# Redesigning a nanobody against a Cupriavidus Fe2+-dicitrate sensor

The target is the Fe2+-dicitrate sensor, a membrane protein from Cupriavidus basilensis.

Target sequence, possibly a single domain: MRADYRTATGEQRRLALADDVTVELNTRTSIAVRAGAGRMQGIDLIAGEAAVDTLHAPRPFAVVAGPGRAFAQSARFEVRMTPAGVCVTCVEGAVQVAHATGTATLNARQQLTYDSEALGHIVSVDPTWMPVWRDGYLRFSETPLRDVVDEINRYRPGRVVLLDKQVAARRVTGRFQIRALDKAIAQMQRSLGLEVRALPGGIVLLS

Starting nanobody, numbered sequentially rather than by an antibody scheme: QVQLQESGGGLVQAGGSLRLSCAASGNTSGIYLMGWYRQAPGKEREFVAAITINGVPYYADSVKGRFTISRDNAKNTVYLQMNSLKPEDTAVYYCASDDRDYWGQGTQVTVSS

Co-folded model of the target and the binder:
């Protein structure tokens, strides 16, 4: 499937689609617009992460991502493709999630993840930790350093590598600007007492 | 392969009712949302109603309160009950799904004043 819109590493892009639907693409995201006679309005999420606003849409909008689909008419929701599966988060309104093994309704502040085998369980999302990438920053609360580094690597060219497994479980709380992630790395180095070694190609070794 | 077959159109006086049916046949395992669009002469196709496989309906503002969409999953059939019909509801009604790029023959609904 060919992408109609894509974003580079660290890029975010806002799209106004037909019928008062807006889609915001996060880092490394590719979508195809679903157009054609007889098709319901929507997008295919080929890779990455998208935020969808259908609050004023006159008809249901679909996001097809991997083995499942999300439908909403009056909602704000996010869909993220991860190695663990496809994560659907409802911010406002309600979102229907359909999968070969079942269906689920997500209300505001609810989330589930599905993969090729199963539709996962609905979990509640703490509103203070809802993703804020649309505002240009990353937010962590008592988050293991390994997960913080994984998230930074989604947005930063190059790669941050943890060399010391003992520090990977150390907890990070903070807010970091996506456009200034090298400053975030320096802050974590100082607060955790880590050594930093920069290599060509944007590679940063932490120990 | 999936085929969608519309039926139930006809001529009715304003204020009357009609019930449309859309039967899906073939391999329907990938269909999670089915519904209806309509097209009047000289106008663009517009959304009417849709329903998810688990029974959650959606409606265009112009038909809310007058039309009811329902689904019989055992028969792979979706129904559109159209009440309180108005001349502006006159159109060819097309069944659609979320899985296929389908534009069938449609079924004509004509509402006389």
């Amino acid at each position: 499937m060919r992408a109609d819109y894509r974003t580079a590493t660290g890029e975010q892009r806002r799209l106004a689609l037909a019928d008062d639907v807006t889609v915001e693409l996060n880092t490394r995201t590719s979508i195809a617009v679903r157009a054609g006679a007889g098709r319901m309005q929507g997008i295919d999420l080929i890779a990455g992460e998208a935020a969808v606003d259908t609050l004023h849409a006159p008809r249901p909008f679909a996001v097809v991502a991997g083995p499942g689909r999300a439908f909403a008419q009056s909602a704000r929701f996010e869909v993220r493709m991860t190695p663990a599966g496809v994560c659907v988060t409802c911010v406002e309104g309600a979102v229907q999630v359909a999968h070969a093994t079942g269906t689920a309704t997500l209300n505001a502040r609810q989330q589930l993840t599905y993969d090729s085998e199963a539709l996962g369980h609905i979990v509640s999302v703490d509103p203070t930790w809802m993703p804020v990438w649309r505002d240009g920053y990353l937010r962590f609360s008592e988050t293991p350093l390994r997960d913080v580094v994984d998230e930074i690597n989604r947005y930063r060219p190059g790669r941050v590598v943890l060399l010391d497994k003992q520090v990977a479980a150390r907890r990070v709380t903070g807010r970091f600007q996506i456009r200034a992630l090298d400053k975030a790395i320096a802050q974590m180095q100082r607060s955790l007492g880590l050594e930093v070694r920069a290599l060509p190609g944007g590679i940063v070794l932490l120990s | 392969q999936v085929q969608l077959q519309e039926s139930g159109g006809g001529l009715v006086q304003a204020g009357g009712s009609l019930r449309l049916s859309c039967a899906a046949s073939g391999n329907t395992s990938g269909i999670y949302l089915m519904g209806w669009y309509r097209q009047a002469p000289g106008k663009e196709r517009e959304f009417v109603a849709a329903i998810t496989i688990n029974g959650v309906p959606y409606y265009a503002d112009s038909v809310k309160g007058r039309f009811t969409i329902s689904r019989d999953n055992a028969k792979n059939t979706v129904y559109l009950q159209m009440n309180s019909l108005k001349p502006e509801d006159t159109a060819v009604y097309y069944c659609a799904s979320d899985d296929r790029d389908y534009w069938g023959q449609g079924t004509q609904v004509t509402v006389s004043s």

All structures and binding outcomes here are computed predictions, and none has been tested experimentally.

1. Does Leu33→Trp/Asp99→Asn make this nanobody a better binder? No, it is predicted to be a far worse one. In the starting design, Leu33 in CDR1 rests against the target's Met40, Pro60 and Phe71, while Asp99 in CDR3 forms a salt bridge with target Arg69. Tryptophan may crowd that hydrophobic patch, and asparagine gives up the charge, but the variant cannot be placed reliably enough to check either idea. The starting design remains the incumbent, the best so far.

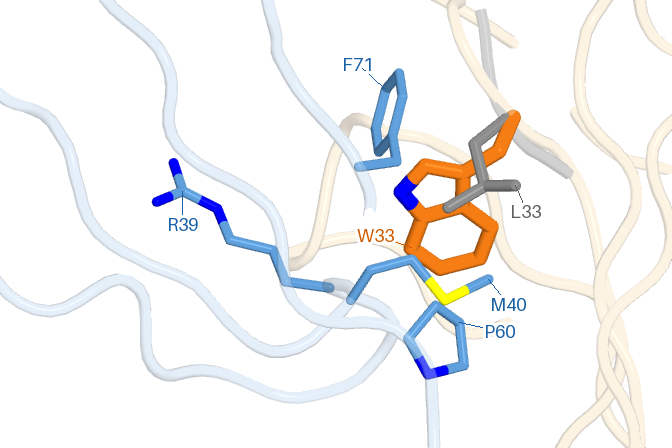
Leu33→Trp overlaid on the incumbent's pose near target Met40, Pro60 and Phe71, with the old side chain gray, the new one orange and target residues blue. These views use one predicted model apiece and draw its polar contacts as dashes; some don't hold up in repeat predictions, and the text doesn't count them.

2. Would the Asn54→Leu/Asp98→Leu/Asp99→Asn variant bind better or worse than the incumbent? Far worse, by prediction. The incumbent's Asn54 hydrogen-bonds to target Thr103, and both aspartates pair with target Arg69. The variant has no dependable bound structure, but its new side chains could supply neither the bond at position 54 nor the salt bridges. Any of these losses might contribute.

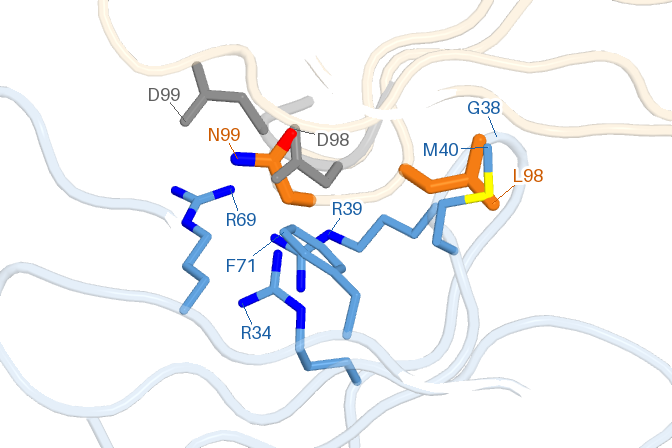
Asp98→Leu/Asp99→Asn overlaid on the incumbent's pose, with target Arg34, Arg69 and Phe71.

3. Is Asp98→Trp likely to improve, impair or maintain binding? It is predicted to improve it. Binder position 98 gives up its salt bridge to target Arg69, its backbone hydrogen bonds to Arg34 and Arg69, and its contact with Phe71. The indole instead lies against target Met40, which the binder's Leu33 and Tyr37 no longer touch. Covering a methionine with a large aromatic ring plausibly repays the lost polar contacts. This variant becomes the incumbent.

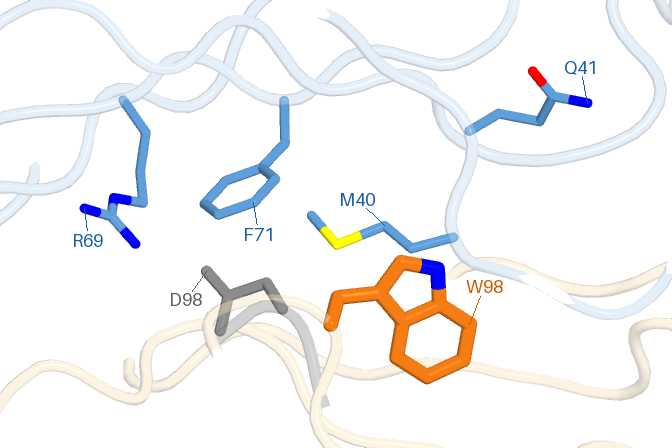
Asp98→Trp with target Met40, Gln41, Arg69 and Phe71.

4. Is complex formation favored or disfavored by Gly30→Asp/Tyr58→Ile? It is strongly disfavored in the prediction. The binder's Gly30 only grazes target Arg69, whereas Tyr58 in CDR2 leans on target Pro60 and Gln73. Branched isoleucine may be a poor substitute for a flat ring against proline, and aspartate restricts the backbone more than glycine. No reliable complex emerges to distinguish these explanations.

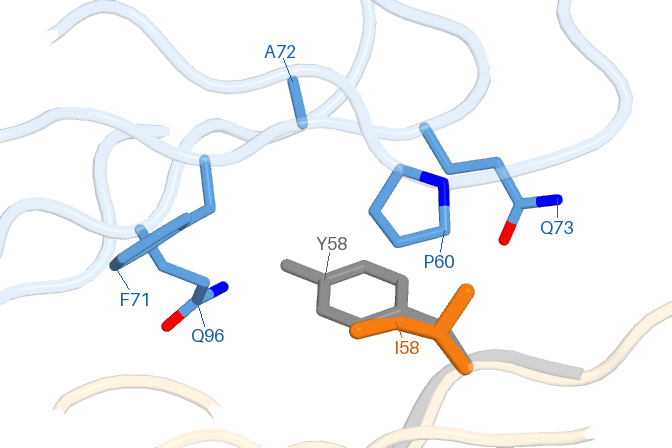
Tyr58→Ile overlaid on the incumbent's pose, near target Pro60, Phe71 and Gln73.

5. Had the binder carried Val56→Pro, would it hold the target more firmly? No, it is expected to hold far less firmly. Val56 in CDR2 touches target Gln96, and where the proline would sit is uncertain. Because proline removes a backbone NH and constrains the chain, the damage may come from reshaping the loop.

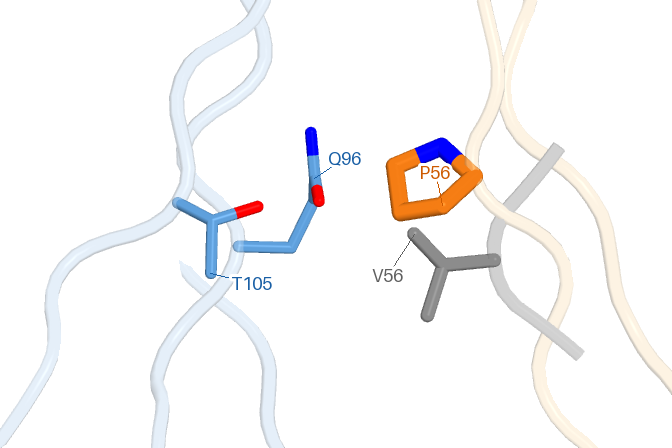
Val56→Pro with target Gln96 and Thr105.

6. Does Thr52→Phe/Asp99→Asn make a better binder? Yes, according to the prediction. The binder's Thr52 touches only target Gln96, while phenylalanine also reaches Phe71, Ala98 and Thr103 on the target's strands. Nearby, binder Asn54 switches its hydrogen bonding from target Thr103 to Gln96 and Thr105. Binder position 99 loses its salt bridge and only brushes target Arg34 and Arg69. The broader packing may outweigh that loss, though the trial isolates neither replacement. Both pass into the new incumbent, alongside Trp98.

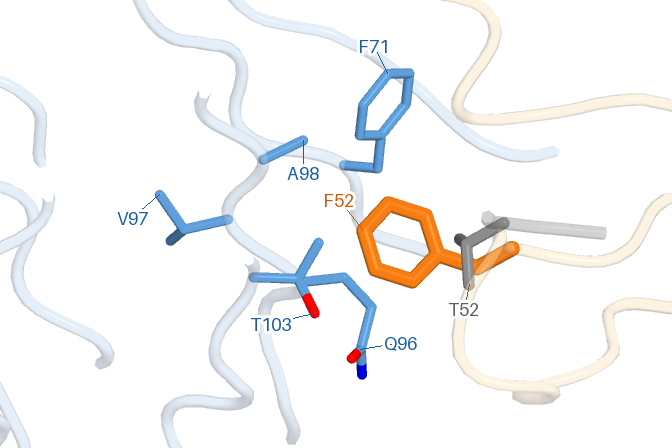
Thr52→Phe with target Phe71, Gln96, Ala98 and Thr103.

7. Would Tyr32→Trp/Tyr58→Met/Asp101→Gln bind better or worse than the incumbent? Far worse, as modeled. At binder position 32, tryptophan keeps target Ala98 and gains His99 but loses Arg69 and Phe71. The binder's Met58 retains the contacts with target Pro60 and Gln73, while Gln101 forfeits a salt bridge to target Arg39 and finds no lasting partner. The contacts suggest trouble at positions 32 and 101, without clearing the methionine.

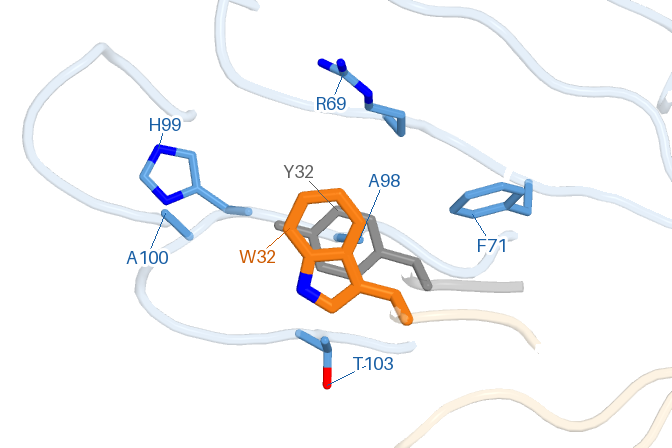
Tyr32→Trp with target Arg69, Phe71, Ala98 and His99.

8. Should Trp98→Asn improve, impair or maintain binding? It is predicted to impair it severely. In this incumbent, Trp98 nestles among the target's Arg34, Met40, Ala62, Val64 and Phe71 and hydrogen-bonds to the Met40 backbone. The variant's placement is unresolved, but a small neutral amide presumably offers neither the indole's broad surface nor the original aspartate's charge.

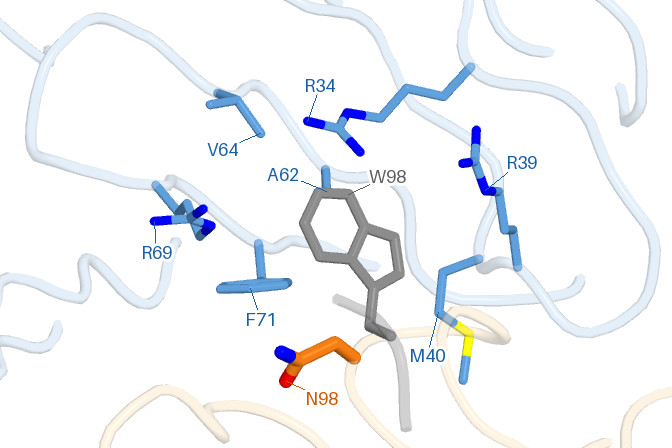
Trp98→Asn overlaid on the incumbent's pose, among target Arg34, Met40, Ala62, Val64 and Phe71.

9. Is complex formation favored or disfavored by Leu33→Ala/Tyr58→Met/Asp101→Asn? It is computed to be heavily disfavored. In the incumbent, Leu33 meets target Met40 and Phe71, Tyr58 meets target Pro60 and Gln73, and Asp101 pairs with target Arg39. The replacements remove hydrophobic bulk, a ring and a charge at once. No trustworthy complex results, and the blame cannot be divided.

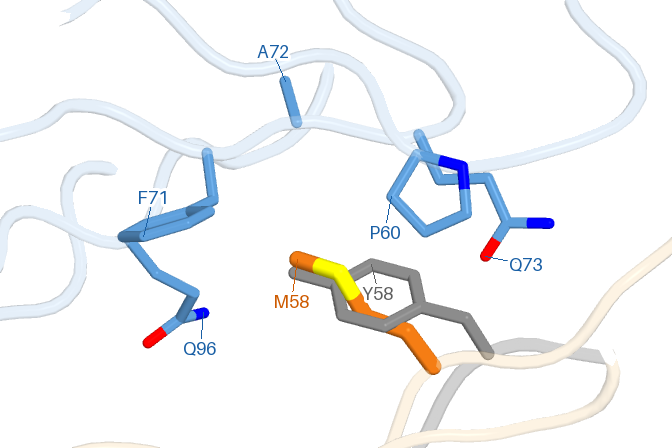
Tyr58→Met with target Pro60, Phe71 and Gln73.

10. With Tyr32→Phe/Phe52→Leu/Val56→Gln, would the binder hold on more firmly? No, its predicted grip is far weaker. The incumbent's Tyr32 and Phe52 both touch target Phe71 and Ala98, and its Val56 touches target Gln96. The variant drops a hydroxyl, trades a ring for a smaller side chain and makes a nonpolar position polar. Without a credible bound arrangement, the cause stays open.

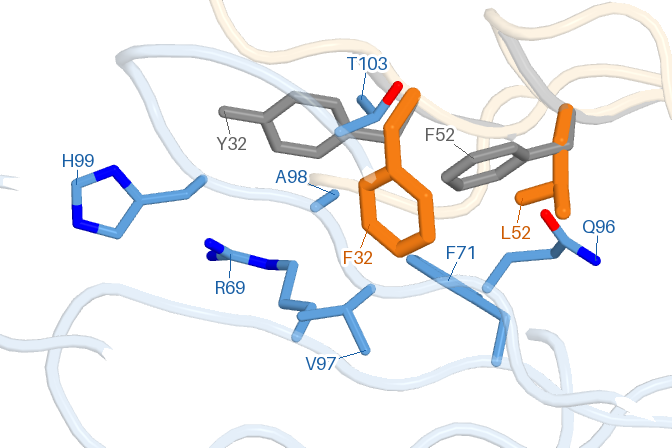
Tyr32→Phe/Phe52→Leu overlaid on the incumbent's pose, with target Arg69, Phe71, Gln96 and Ala98.

11. Does Arg100→Pro make the nanobody a better binder? No, predicted binding is about the same. Neither residue at this CDR3 position keeps a steady contact with the target, which may explain why so drastic a swap is tolerated. Binder Tyr37 gains a contact with target Arg39 to no evident benefit, and the incumbent stays.

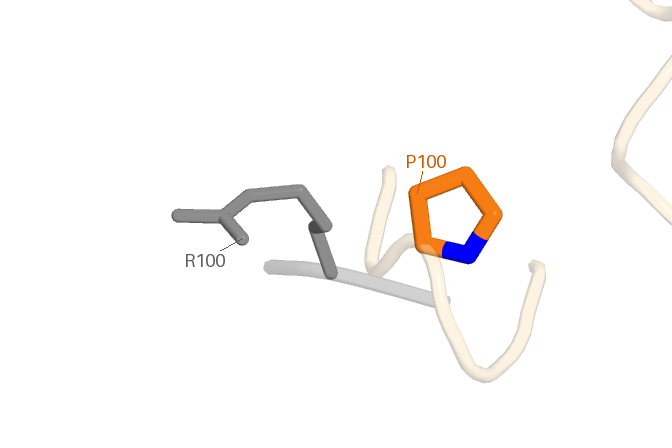
Arg100→Pro, with no target residue near enough to draw.

12. Would the Leu33→Ala/Phe52→Leu/Trp98→Asp variant bind better or worse than the incumbent? The prediction is far worse. All three incumbent side chains touch target Phe71, and Leu33 and Trp98 also share target Met40. Shrinking them together may leave that hydrophobic surface poorly covered, although the variant yields no reliable structure to confirm it.

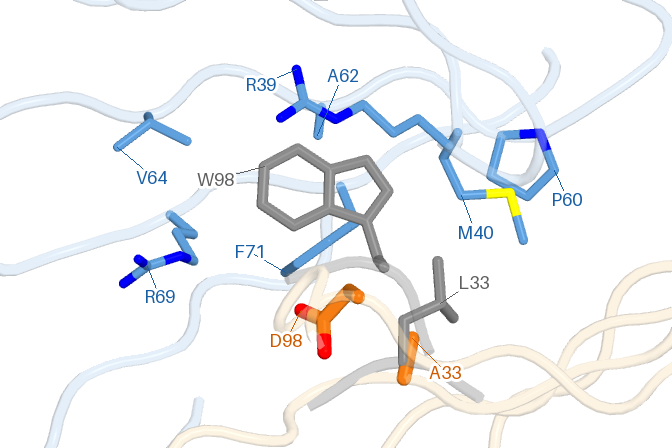
Leu33→Ala/Trp98→Asp overlaid on the incumbent's pose, with target Met40, Pro60, Arg69 and Phe71.

13. Is Tyr32→Lys/Tyr58→His likely to improve, impair or maintain binding? It is expected to impair it greatly. Binder Tyr32 lies against target Arg69, Phe71 and Ala98, so lysine would remove a ring and could bring a positive charge beside the arginine. Histidine at binder position 58 offers less surface to target Pro60 and Gln73. Both explanations are inferences, since the variant cannot be positioned with confidence.

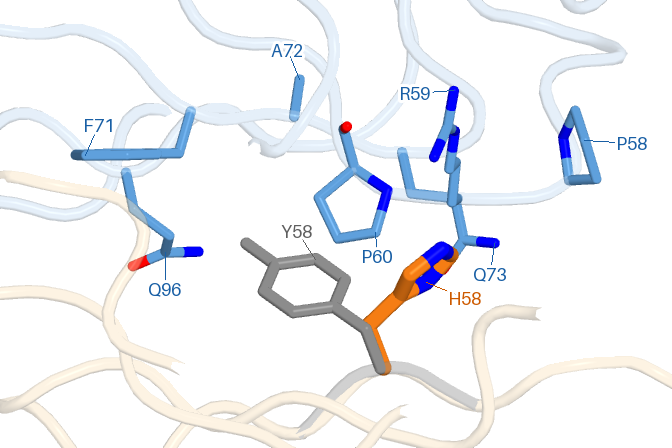
Tyr58→His overlaid on the incumbent's pose, near target Arg59, Pro60 and Gln73.

14. Is complex formation favored or disfavored by Trp98→Leu? It is strongly disfavored in the model. Leucine makes no lasting target contact, losing the indole's packing around target Met40, Ala62 and Val64 and its hydrogen bond to the Met40 backbone. A new contact between binder Asn99 and target Phe71 does not compensate. Hydrophobicity alone appears insufficient at position 98.

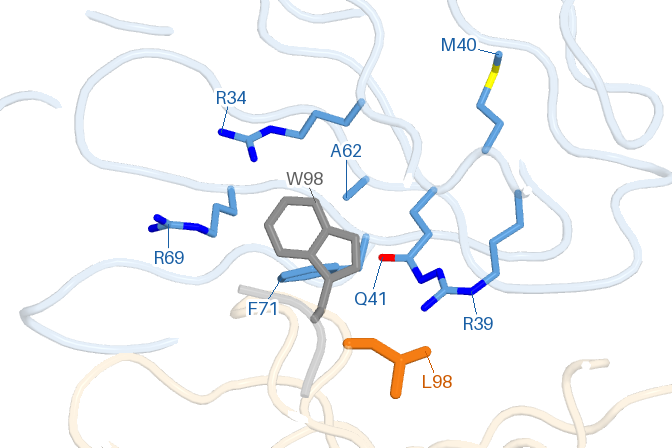
Trp98→Leu with target Arg34, Met40, Ala62 and Phe71.

15. Had the binder carried Tyr59→Phe, would it grip more firmly? No, about as firmly as before, by prediction. Binder Tyr59 only skims target Pro58 and Gln73, and phenylalanine hydrogen-bonds to Gln73 through its own backbone, so the hydroxyl seems dispensable. Elsewhere, binder Tyr37 gains a hydrogen bond to target Arg59, while Trp98 loses touch with target Arg34, Ala62 and Val64. These shifts may cancel, and the replacement is not kept.

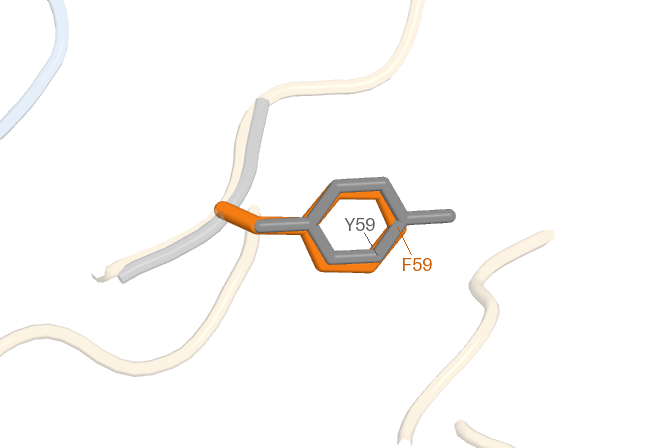
Tyr59→Phe, with no target residue close enough to show.

16. Does Leu33→Phe make a better binder? No, it is predicted to make a worse one. Phenylalanine touches target Met40 and Phe71 just as leucine does, so the contacts do not explain the decline. The rigid ring may simply fit the space less well.

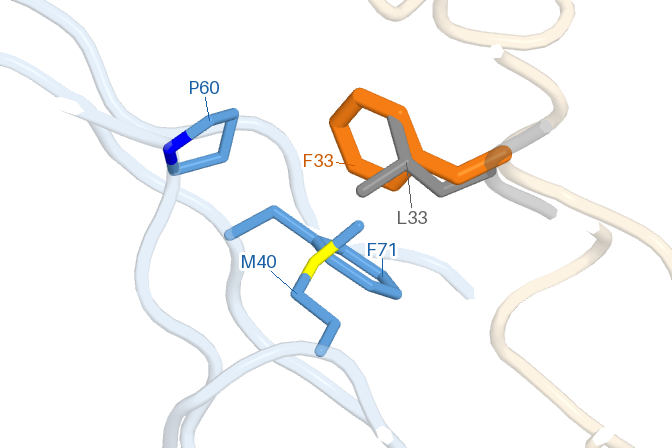
Leu33→Phe with target Met40, Pro60 and Phe71.

17. Would Thr28→Ile/Arg100→Pro bind better or worse than the incumbent? Neither, as computed binding is about the same. These CDR1 and CDR3 positions have no persistent target contact before or after replacement, so their side chains probably contribute little here. The incumbent is unchanged.

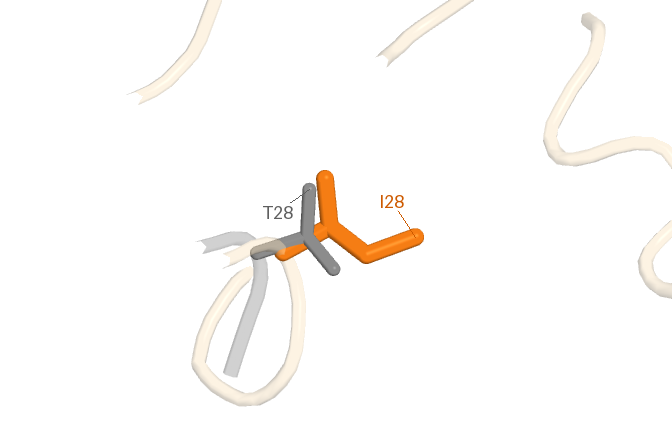
Thr28→Ile, with no target residue within drawing range.

18. Should Phe52→Leu/Trp98→Asp/Asn99→Glu improve, impair or maintain binding? It is predicted to improve it. Binder Leu52 keeps target Phe71 and Gln96, and Asn54 regains its hydrogen bond to target Thr103. The indole's broad packing is gone, but binder Asp98 touches target Phe71, makes backbone hydrogen bonds to target Arg34 and Arg69, and joins Glu99 in forming salt bridges to that same Arg69. Trial 12 also contains Leu52 and Asp98, so the contrast rests on keeping Leu33, gaining Glu99, or both. All three replacements enter the incumbent.

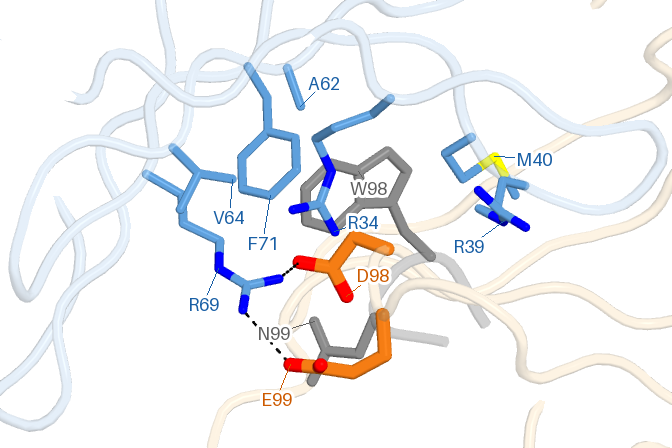
Trp98→Asp/Asn99→Glu with target Arg34, Met40, Arg69 and Phe71.

The best design overall comes from trial 18: QVQLQESGGGLVQAGGSLRLSCAASGNTSGIYLMGWYRQAPGKEREFVAAILINGVPYYADSVKGRFTISRDNAKNTVYLQMNSLKPEDTAVYYCASDERDYWGQGTQVTVSS

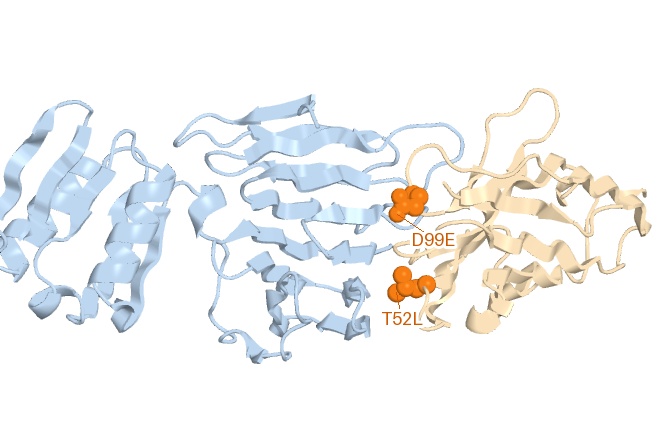
The whole final complex, with the target pale blue, the binder pale orange and the side chains that differ from the start as orange spheres.

Because position 98 returns to aspartate, the net change is just Thr52→Leu/Asp99→Glu. This design is predicted to bind far better than the starting one, with moderate confidence in its modeled interface.

The predictions favor a binder that surrounds target Phe71 with well-fitted side chains: tyrosine at 32, leucine at 33, and leucine or phenylalanine at 52. Around that center, the best design keeps Asn54 and Val56 against target Gln96, Tyr58 against target Pro60, and an acidic Asp101 paired with target Arg39. In CDR3, two arrangements are favored. Tryptophan at 98 can cover the patch around target Met40, or, as in the best design, Asp98 and Glu99 can both engage target Arg69.

The predictions argue against proline at binder position 56, phenylalanine at 33, and leucine or asparagine at 98. Every variant that changes the binder's Tyr32, Tyr58 or Asp101, or puts alanine or tryptophan at 33, also fares much worse, though always in company with other replacements. The changes tried at 28, 59 and 100 make little difference. Above all, the models favor snug hydrophobic packing on the target's Phe71 and Met40, bordered by acidic side chains that meet its arginines.